A tyrosine, with its broad ring and polar tip, stands among the leucines, glutamines and charged residues of the helical stretch near the end of our target, a helix-turn-helix transcriptional regulator from Lactococcus lactis.

Target sequence: MNKDSLFYERLKGMIQQSGKSFNCIERELGYPRNALHNYKYNTAPTGKRLIELSQYFNVTPEFLLGDTEEELQDSPQNLFNHLNEEQKLELLKIVQKWGYDRIDRQQDIKNIIN

The starting design is a 68-residue minibinder: SMSPEERADQIFTDFVDAVDEIVSALSSGRISWPEAKRRLEDRGDTSKAELEEALAGVRLERAQARAQ

Folding the sequences together gives this model.
């Protein structure tokens, strides 16, 4: 299966969703002029480039390569945007509980080491 | 000025960042365990109140748009 054409289509879709131009994103990432636009010729990105784009668009590398239809990383920030009012309040509680759990884990580590 | 919806997003983002900062401060020894718990509780209370107010603003805007 040729993944190169899927990469450009996914990349183009993400750029369109952002509301920015190819040029704008190239400048923000410090890429040469037309670096992203030239993927329309079905060239493969380097692994470094793929990771940088995944982080910029907050999607998985697998999504950009066409290996999955799930486009978003499961970050609390991205999940929050898609939730209704009641779910948004519940997610804040979950993140707070996660914070308490992290704090307690730090105390448990100190107790083990001592 | 921010819309209520944009404000809600910012409140949540700021809360996640604050949780990370509190844990980092604890792990680096800058604050004690009781202080970390107190900071997380205080920040959670504040962020919840701010988020509730922002979401009430969203409801008001939607109600006003439907009335017009």
């Amino acid at each position: 299966m040729n993944k190169d054409s899927l990469f450009y289509e996914r990349l183009k879709g993400m750029i369109q969703q952002s509301g920015k131009s190819f040029n704008c994103i190239e400048r923000e990432l410090g890429y040469p002029r037309n670096a992203l636009h030239n993927y329309k010729y079905n060239t493969a990105p380097t692994g470094k480039r793929l990771i940088e784009l995944s982080q910029y668009f907050n999607v998985t590398p697998e999504f950009l390569l066409g290996d999955t239809e799930e486009e978003l990383q499961d970050s609390p920030q991205n999940l929050f945007n898609h939730l209704n009012e009641e779910q948004k309040l519940e997610l804040l509680k979950i993140v707070q509980k996660w914070g308490y759990d992290r704090i307690d884990r730090q105390q448990d580590i100190k107790n083990i080491i001592n | 000025s921010m819309s209520p919806e944009e404000r809600a997003d910012q409140i949540f983002t700021d809360f996640v960042d604050a949780v990370d900062e509190i844990v980092s401060a604890l792990s680096s020894g800058r604050i004690s365990w009781p202080e970390a718990k107190r900071r997380l509780e205080d920040r959670g209370d504040t962020s919840k109140a701010e988020l509730e107010e922002a979401l009430a603003g969203v409801r008001l805007e939607r109600a006003q748009a439907r009335a017009q």

All structures and binding effects here come from computed models of the complex, not from measurements. Each design is compared with the working design, the best so far. We begin with a binder that the models cannot place reliably on the target.

## Design 1: A36Y

Ala36, in the binder's second helix, has no dependable target contact. The predicted effect of A36Y on binding is unfavorable. The tyrosine adds a large ring, but the binder's position stays uncertain, so no contact explains the loss.

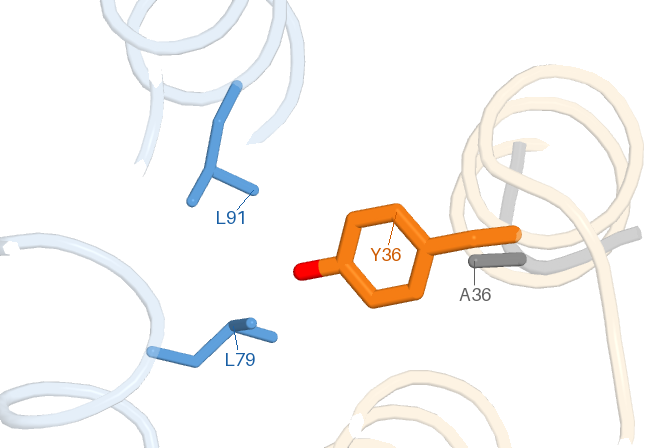
A36Y near target Leu79 and Leu91, with the old binder laid onto the new pose; close-ups show the old side chain in gray, the new in orange and target residues in blue. Only one of the repeated predictions is pictured each time, with dashes for its possible hydrogen bonds; the description keeps to bonds found in a majority of the models.

## Design 2: F12D

Phe12, in the binder's first helix, also lacks a known partner. After F12D, the binder is expected to lose affinity. The pose remains unresolved, though trading a ring for a small acid generally removes surface that could be buried.

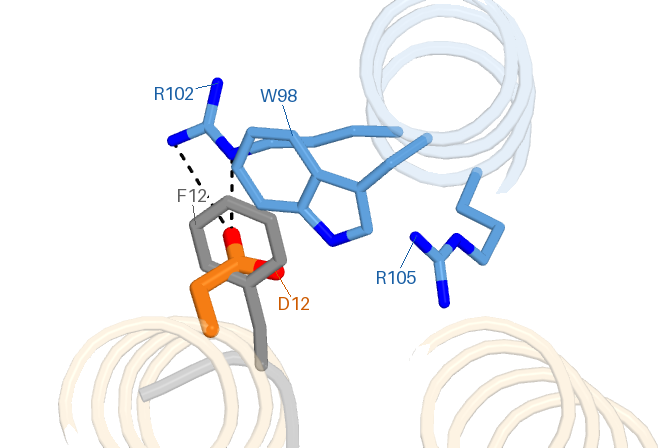
F12D with target Trp98, Arg102 and Arg105, the old binder overlaid on the new pose.

## Design 3: F12M

The same phenylalanine now becomes methionine, which is hydrophobic but flexible. Binding is predicted to weaken with F12M, again without a trustworthy pose. Both replacements lack the ring, which hints that its shape matters.

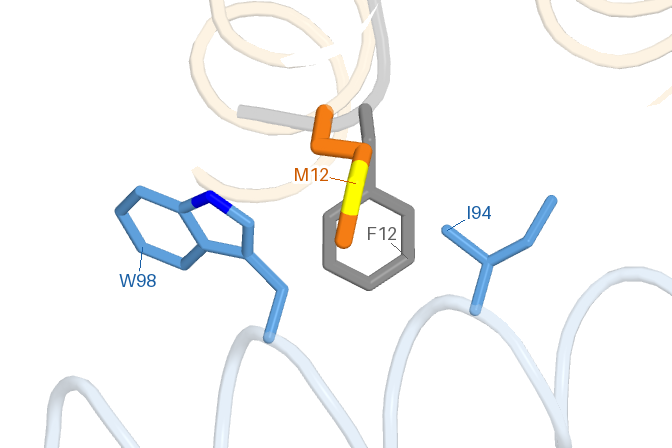
F12M with target Ile94 and Trp98, the old binder overlaid on the new pose.

## Design 4: A8L

Binder Ala8, early in the first helix, has no established contact. A8L is predicted to destabilize the complex. The larger hydrophobic side chain brings no settled docking arrangement, and the cause of the loss is unclear.

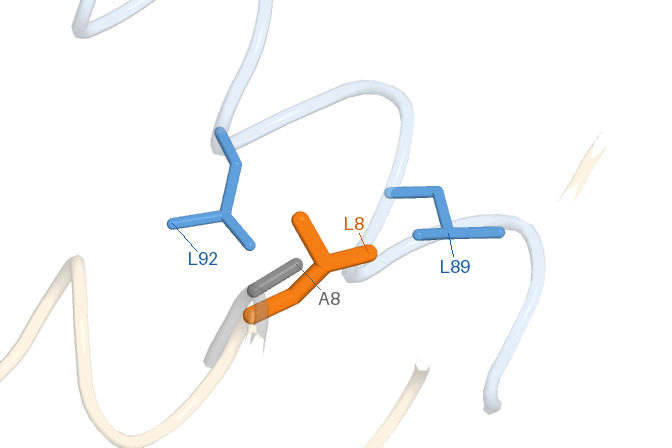
A8L with target Leu89 and Leu92, the old binder overlaid on the new pose.

## Design 5: D20N

At Asp20, midway along the binder's first helix and without a known partner, asparagine keeps the shape and removes the charge. The computed effect is unfavorable. The charge may be useful, but this uncertain model cannot show how.

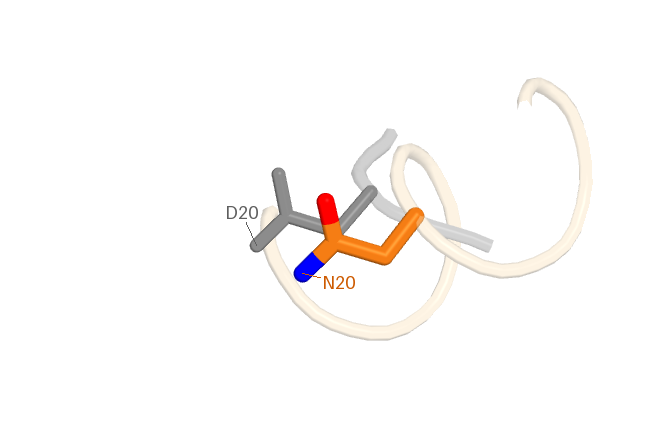
D20N, the old binder overlaid on the new pose, with no target residue close enough to draw.

## Design 6: K37L

Binder Lys37, in the second helix, has no assignable contact. With K37L, modelled affinity falls below that of the working design. Swapping the positive charge for a branched hydrocarbon leaves the binder unplaced.

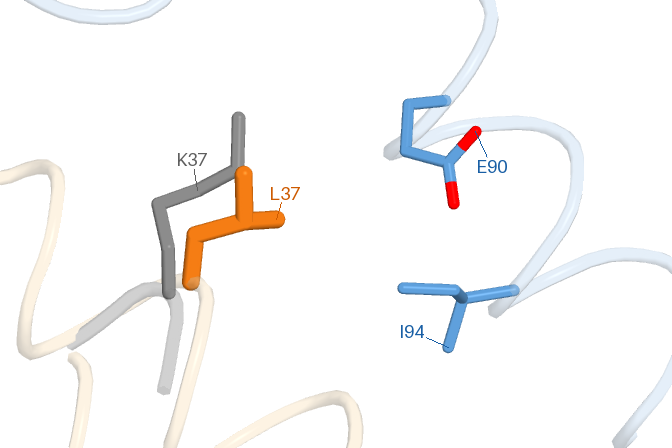
K37L with target Glu90 and Ile94, the old binder overlaid on the new pose.

## Design 7: L55R

Leu55 lies farther along the binder's second helix, its partners unknown. L55R is expected to weaken binding. Arginine puts a charge where there was hydrophobic surface, but no dependable interface emerges to test that explanation.

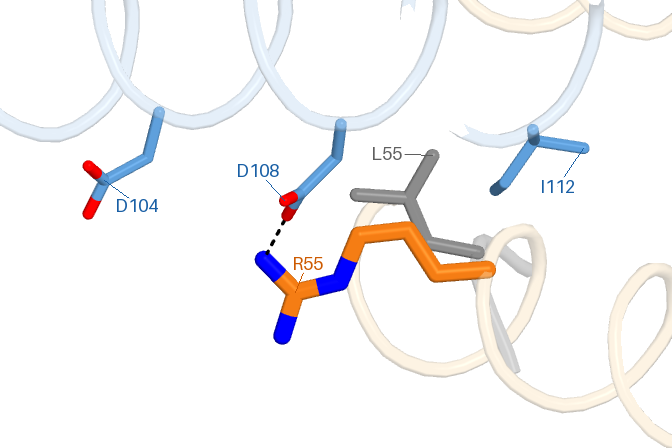
L55R with target Asp104, Asp108 and Ile112, the old binder overlaid on the new pose.

## Design 8: V23Y

Binder Val23, in the first helix, has no defined target neighbor. V23Y makes the modelled complex less stable. Tyrosine needs much more room than valine, although the pose is too doubtful to diagnose a clash.

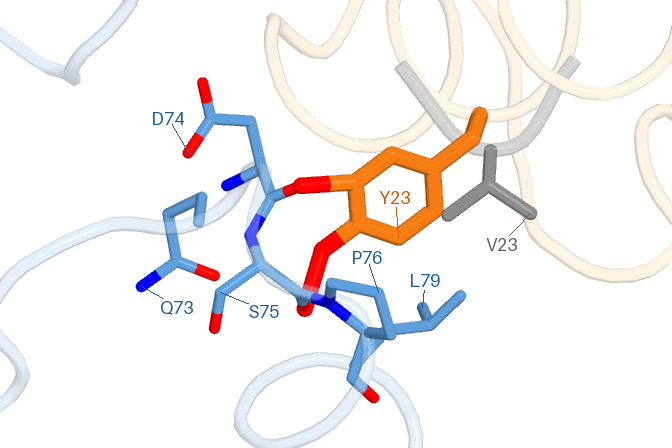
V23Y with target Gln73, Asp74, Ser75, Pro76 and Leu79, the old binder overlaid on the new pose.

## Design 9: A36F

We return to binder Ala36, still without a known contact, and substitute phenylalanine. The prediction for binding is unfavorable, and the placement unreliable. Rings with and without a hydroxyl both fare worse, so bulk may be the problem.

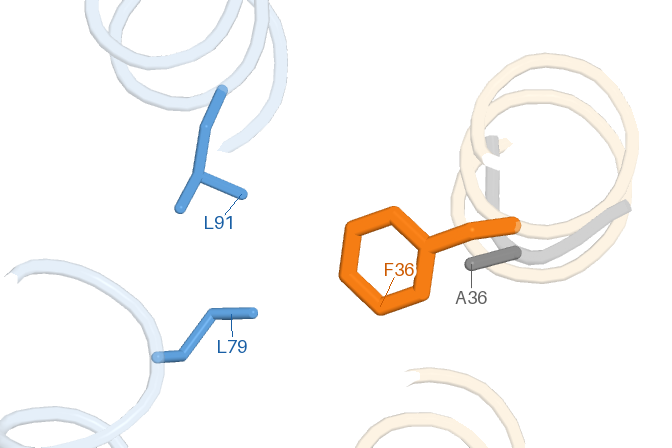
A36F with target Leu79 and Leu91, the old binder overlaid on the new pose.

## Design 10: K37Y

Binder Lys37, with no identified partner, now becomes tyrosine. After K37Y, the binder shows a large gain in predicted affinity. It takes up a defined position, with Tyr37 resting against target Tyr100.

Leucine also removed the lysine's charge and did not help, so the benefit probably comes from the tyrosine itself. Its flat, rigid ring offers a broad surface to another aromatic side chain. K37Y is carried forward in the working design.

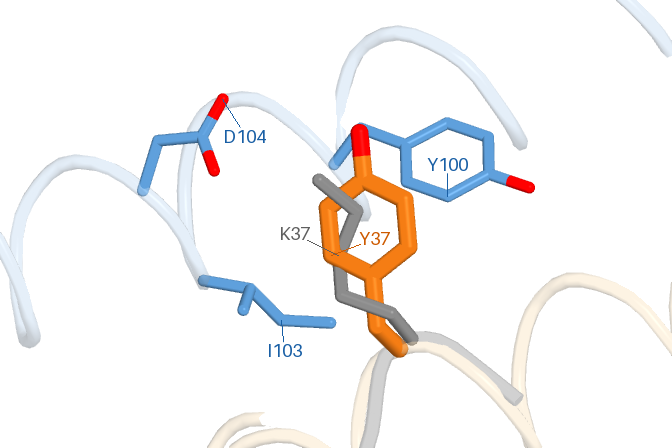
K37Y with target Tyr100, Ile103 and Asp104.

## Design 11: L51M

Leu51, in the binder's second helix, sits against a hydrophobic patch of target Phe80, Leu89 and Leu92. With L51M, predicted binding gets weaker.

Methionine reaches the same residues, and binder Val16 and Val19 even gain contact with target Val95 and Trp98, respectively. The contacts therefore do not explain the loss. Leucine may fit more snugly, or have less flexibility to give up on binding. We keep Leu51.

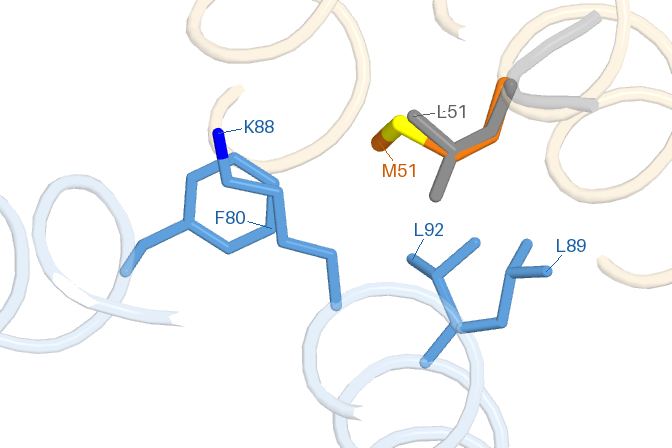
L51M with target Phe80, Lys88, Leu89 and Leu92.

## Design 12: L26H

Leu26, near the end of the binder's first helix, lies against target Ile103 and Gln106. L26H is predicted to stabilize the complex.

Histidine keeps those contacts, packs against and hydrogen-bonds to target Gln107, and makes a backbone hydrogen bond with Lys110. Elsewhere, binder Trp33 gains a hydrogen bond to target Asp104, while binder Val23 meets Ile103 and binder Leu40 leaves it. This end of the site is largely polar, so a ring that can both pack and hydrogen-bond plausibly suits it better than leucine. L26H joins K37Y in the working design.

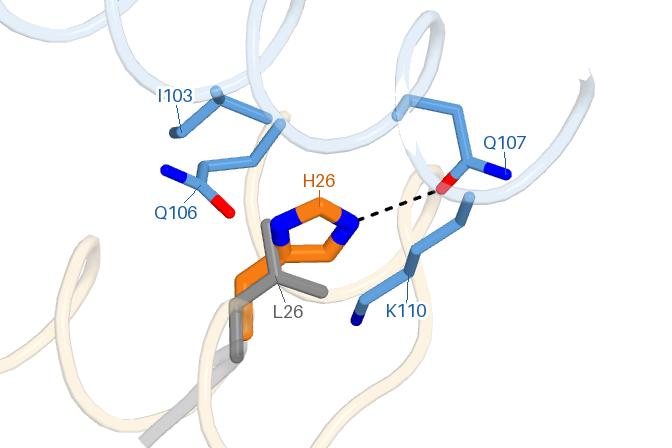
L26H with target Ile103, Gln106, Gln107 and Lys110.

## Design 13: W33R

Trp33, at the start of the binder's second helix, covers target Ile103 and Gln107 and hydrogen-bonds to Asp104. The computed effect of W33R on binding is essentially null.

Arginine preserves the packing and forms a salt bridge with Asp104. Binder Leu40 regains target Ile103 but loses Gln96, and binder Tyr37 no longer packs against Asp104. The gains and losses may cancel, as is plausible for an exposed charge pair that competes with water. The working design retains Trp33.

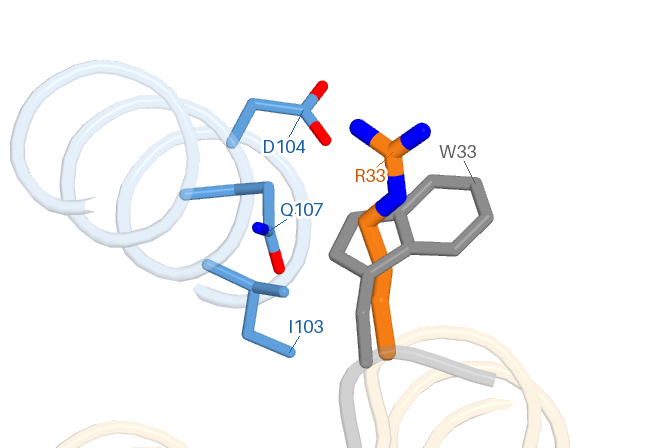
W33R with target Ile103, Asp104 and Gln107.

## Design 14: F12H+F15G+W33Y

In the binder's first helix, Phe12 contacts target Pro76, Gln77, Phe80, Leu91 and Val95, while Phe15 contacts Leu92, Val95 and Gln96. Binder Trp33 still meets Ile103, Asp104 and Gln107. After F12H+F15G+W33Y, the binder is expected to lose affinity.

His12 holds only Phe80 and Leu91, and Gly15 makes no lasting contact. Tyr33 keeps the tryptophan's partners, but binder Tyr37 loses Asp104 and Leu40 loses Gln96. New contacts from binder Asp9 to target Phe80, and from Val16 and Val19 to target Val95, apparently do not compensate. Lost hydrophobic packing is a reasonable explanation, and glycine also tends to loosen a helix, but we cannot assign the loss to one substitution. None is kept.

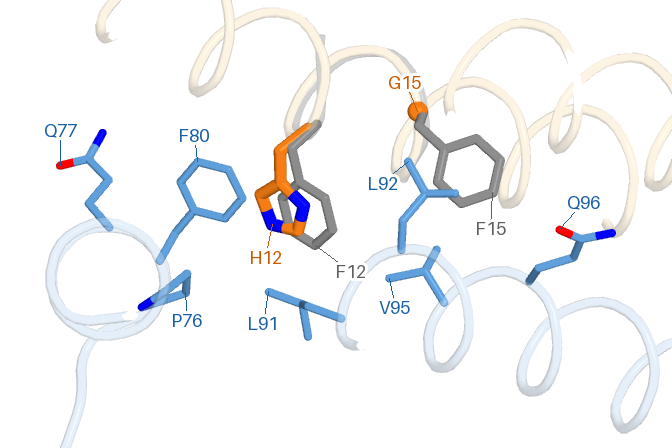
F12H and F15G with target Pro76, Gln77, Phe80, Leu91, Leu92, Val95 and Gln96.

## Design 15: A8R

Binder Ala8 now only grazes target Phe80. The prediction is that A8R makes binding neither stronger nor weaker.

Arginine packs against Phe80 and Lys88, bringing its positive charge close to the lysine's. Binder Thr13 also gains a backbone hydrogen bond with target Gln77, and His26 a hydrogen bond to Gln106. Repulsion may offset the added contact. Ala8 stays.

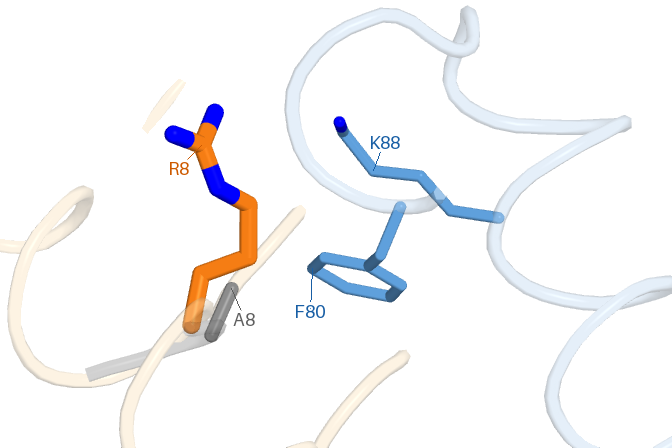
A8R with target Phe80 and Lys88.

## Design 16: V19L

Val19, in the binder's first helix, makes only marginal contact with target Val95 and Gly99. V19L leaves the stability of the modelled complex about unchanged. The longer leucine does settle against Val95, but perhaps buries too little extra surface to matter. We keep the valine.

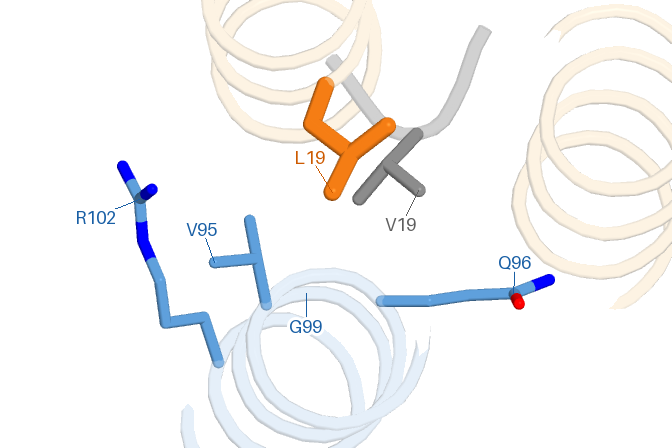
V19L with target Val95, Gln96, Gly99 and Arg102.

## Design 17: S27G+W33R+E41K

Ser27, at the end of the binder's first helix, brushes target Gln106 and Lys110. In the second helix, Trp33 packs against Ile103 and Gln107 and hydrogen-bonds to Asp104, while Glu41 just reaches Gln96 and Tyr100. The predicted effect of S27G+W33R+E41K is favorable.

Gly27 makes a backbone hydrogen bond with Gln106. Arg33 forms a salt bridge with Asp104 and packs against Gln107, while Lys41 remains as peripheral as the glutamate. Target Gln106 also gains hydrogen bonds with binder His26 and, through backbone, Val23. Binder Tyr37 stops packing against Asp104 but still hydrogen-bonds to it.

Glycine may let the helix end draw closer to Gln106. However, W33R alone was neutral and the other two were never tested separately, so the credit belongs to the combination. All three are carried forward.

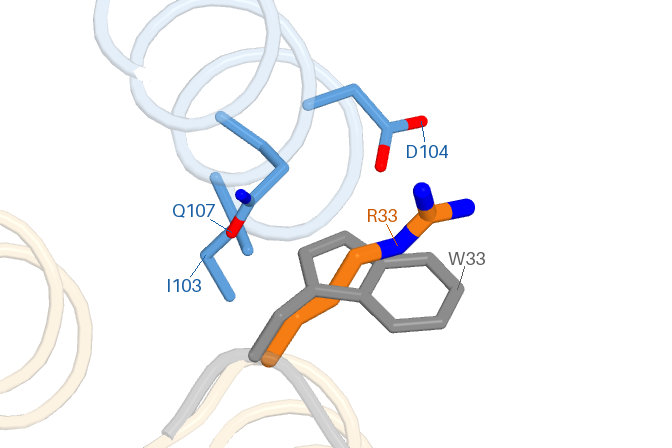
W33R with target Ile103, Asp104 and Gln107.

## What the target asks of a binder

The best design overall carries L26H+S27G+W33R+K37Y+E41K. Its interface is modelled with confidence, and its predicted binding is far better than that of the start.

Final sequence: SMSPEERADQIFTDFVDAVDEIVSAHGSGRISRPEAYRRLKDRGDTSKAELEEALAGVRLERAQARAQ

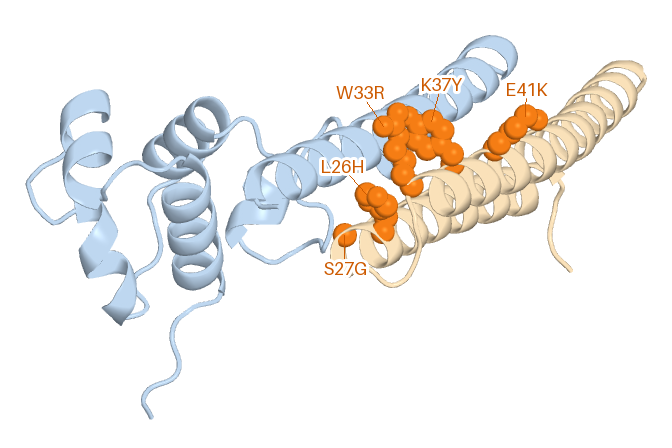
The final complex, with the target in pale blue, the binder in pale orange and side chains that differ from the start as orange spheres.

At the center of the site, the predictions favor tyrosine over lysine or leucine at binder position 37, packing against target Tyr100 and Ile103 and hydrogen-bonding to Asp104. Beside it, binder Leu40 lies over target Gln96, Gly99 and Tyr100, and the small Ala36 meets Ile103.

At the hydrophobic end, they favor keeping binder Phe12, Phe15 and Leu51 over target Phe80, Leu89, Leu91, Leu92 and Val95, with Leu55 adding to the cover of Leu89. At the polar end, they favor His26, whose ring packs and hydrogen-bonds among target Ile103, Gln106 and Gln107. Gly27 and Arg33 serve there as part of a combination. Opposite charges pair along the interface: binder Asp20 with target Arg102, Arg33 with Asp104, and Arg59 with Glu85.

The predictions discourage methionine at binder position 51 and the joint replacement of Phe12, Phe15 and Trp33. More weakly, since the evidence comes from uncertain poses, they discourage rings at positions 23 and 36, leucine at 8, and the replacements tried for Phe12, Asp20 and Leu55. Extra contact alone, whether from leucine at 19 or an arginine beside target Lys88, brings no predicted gain.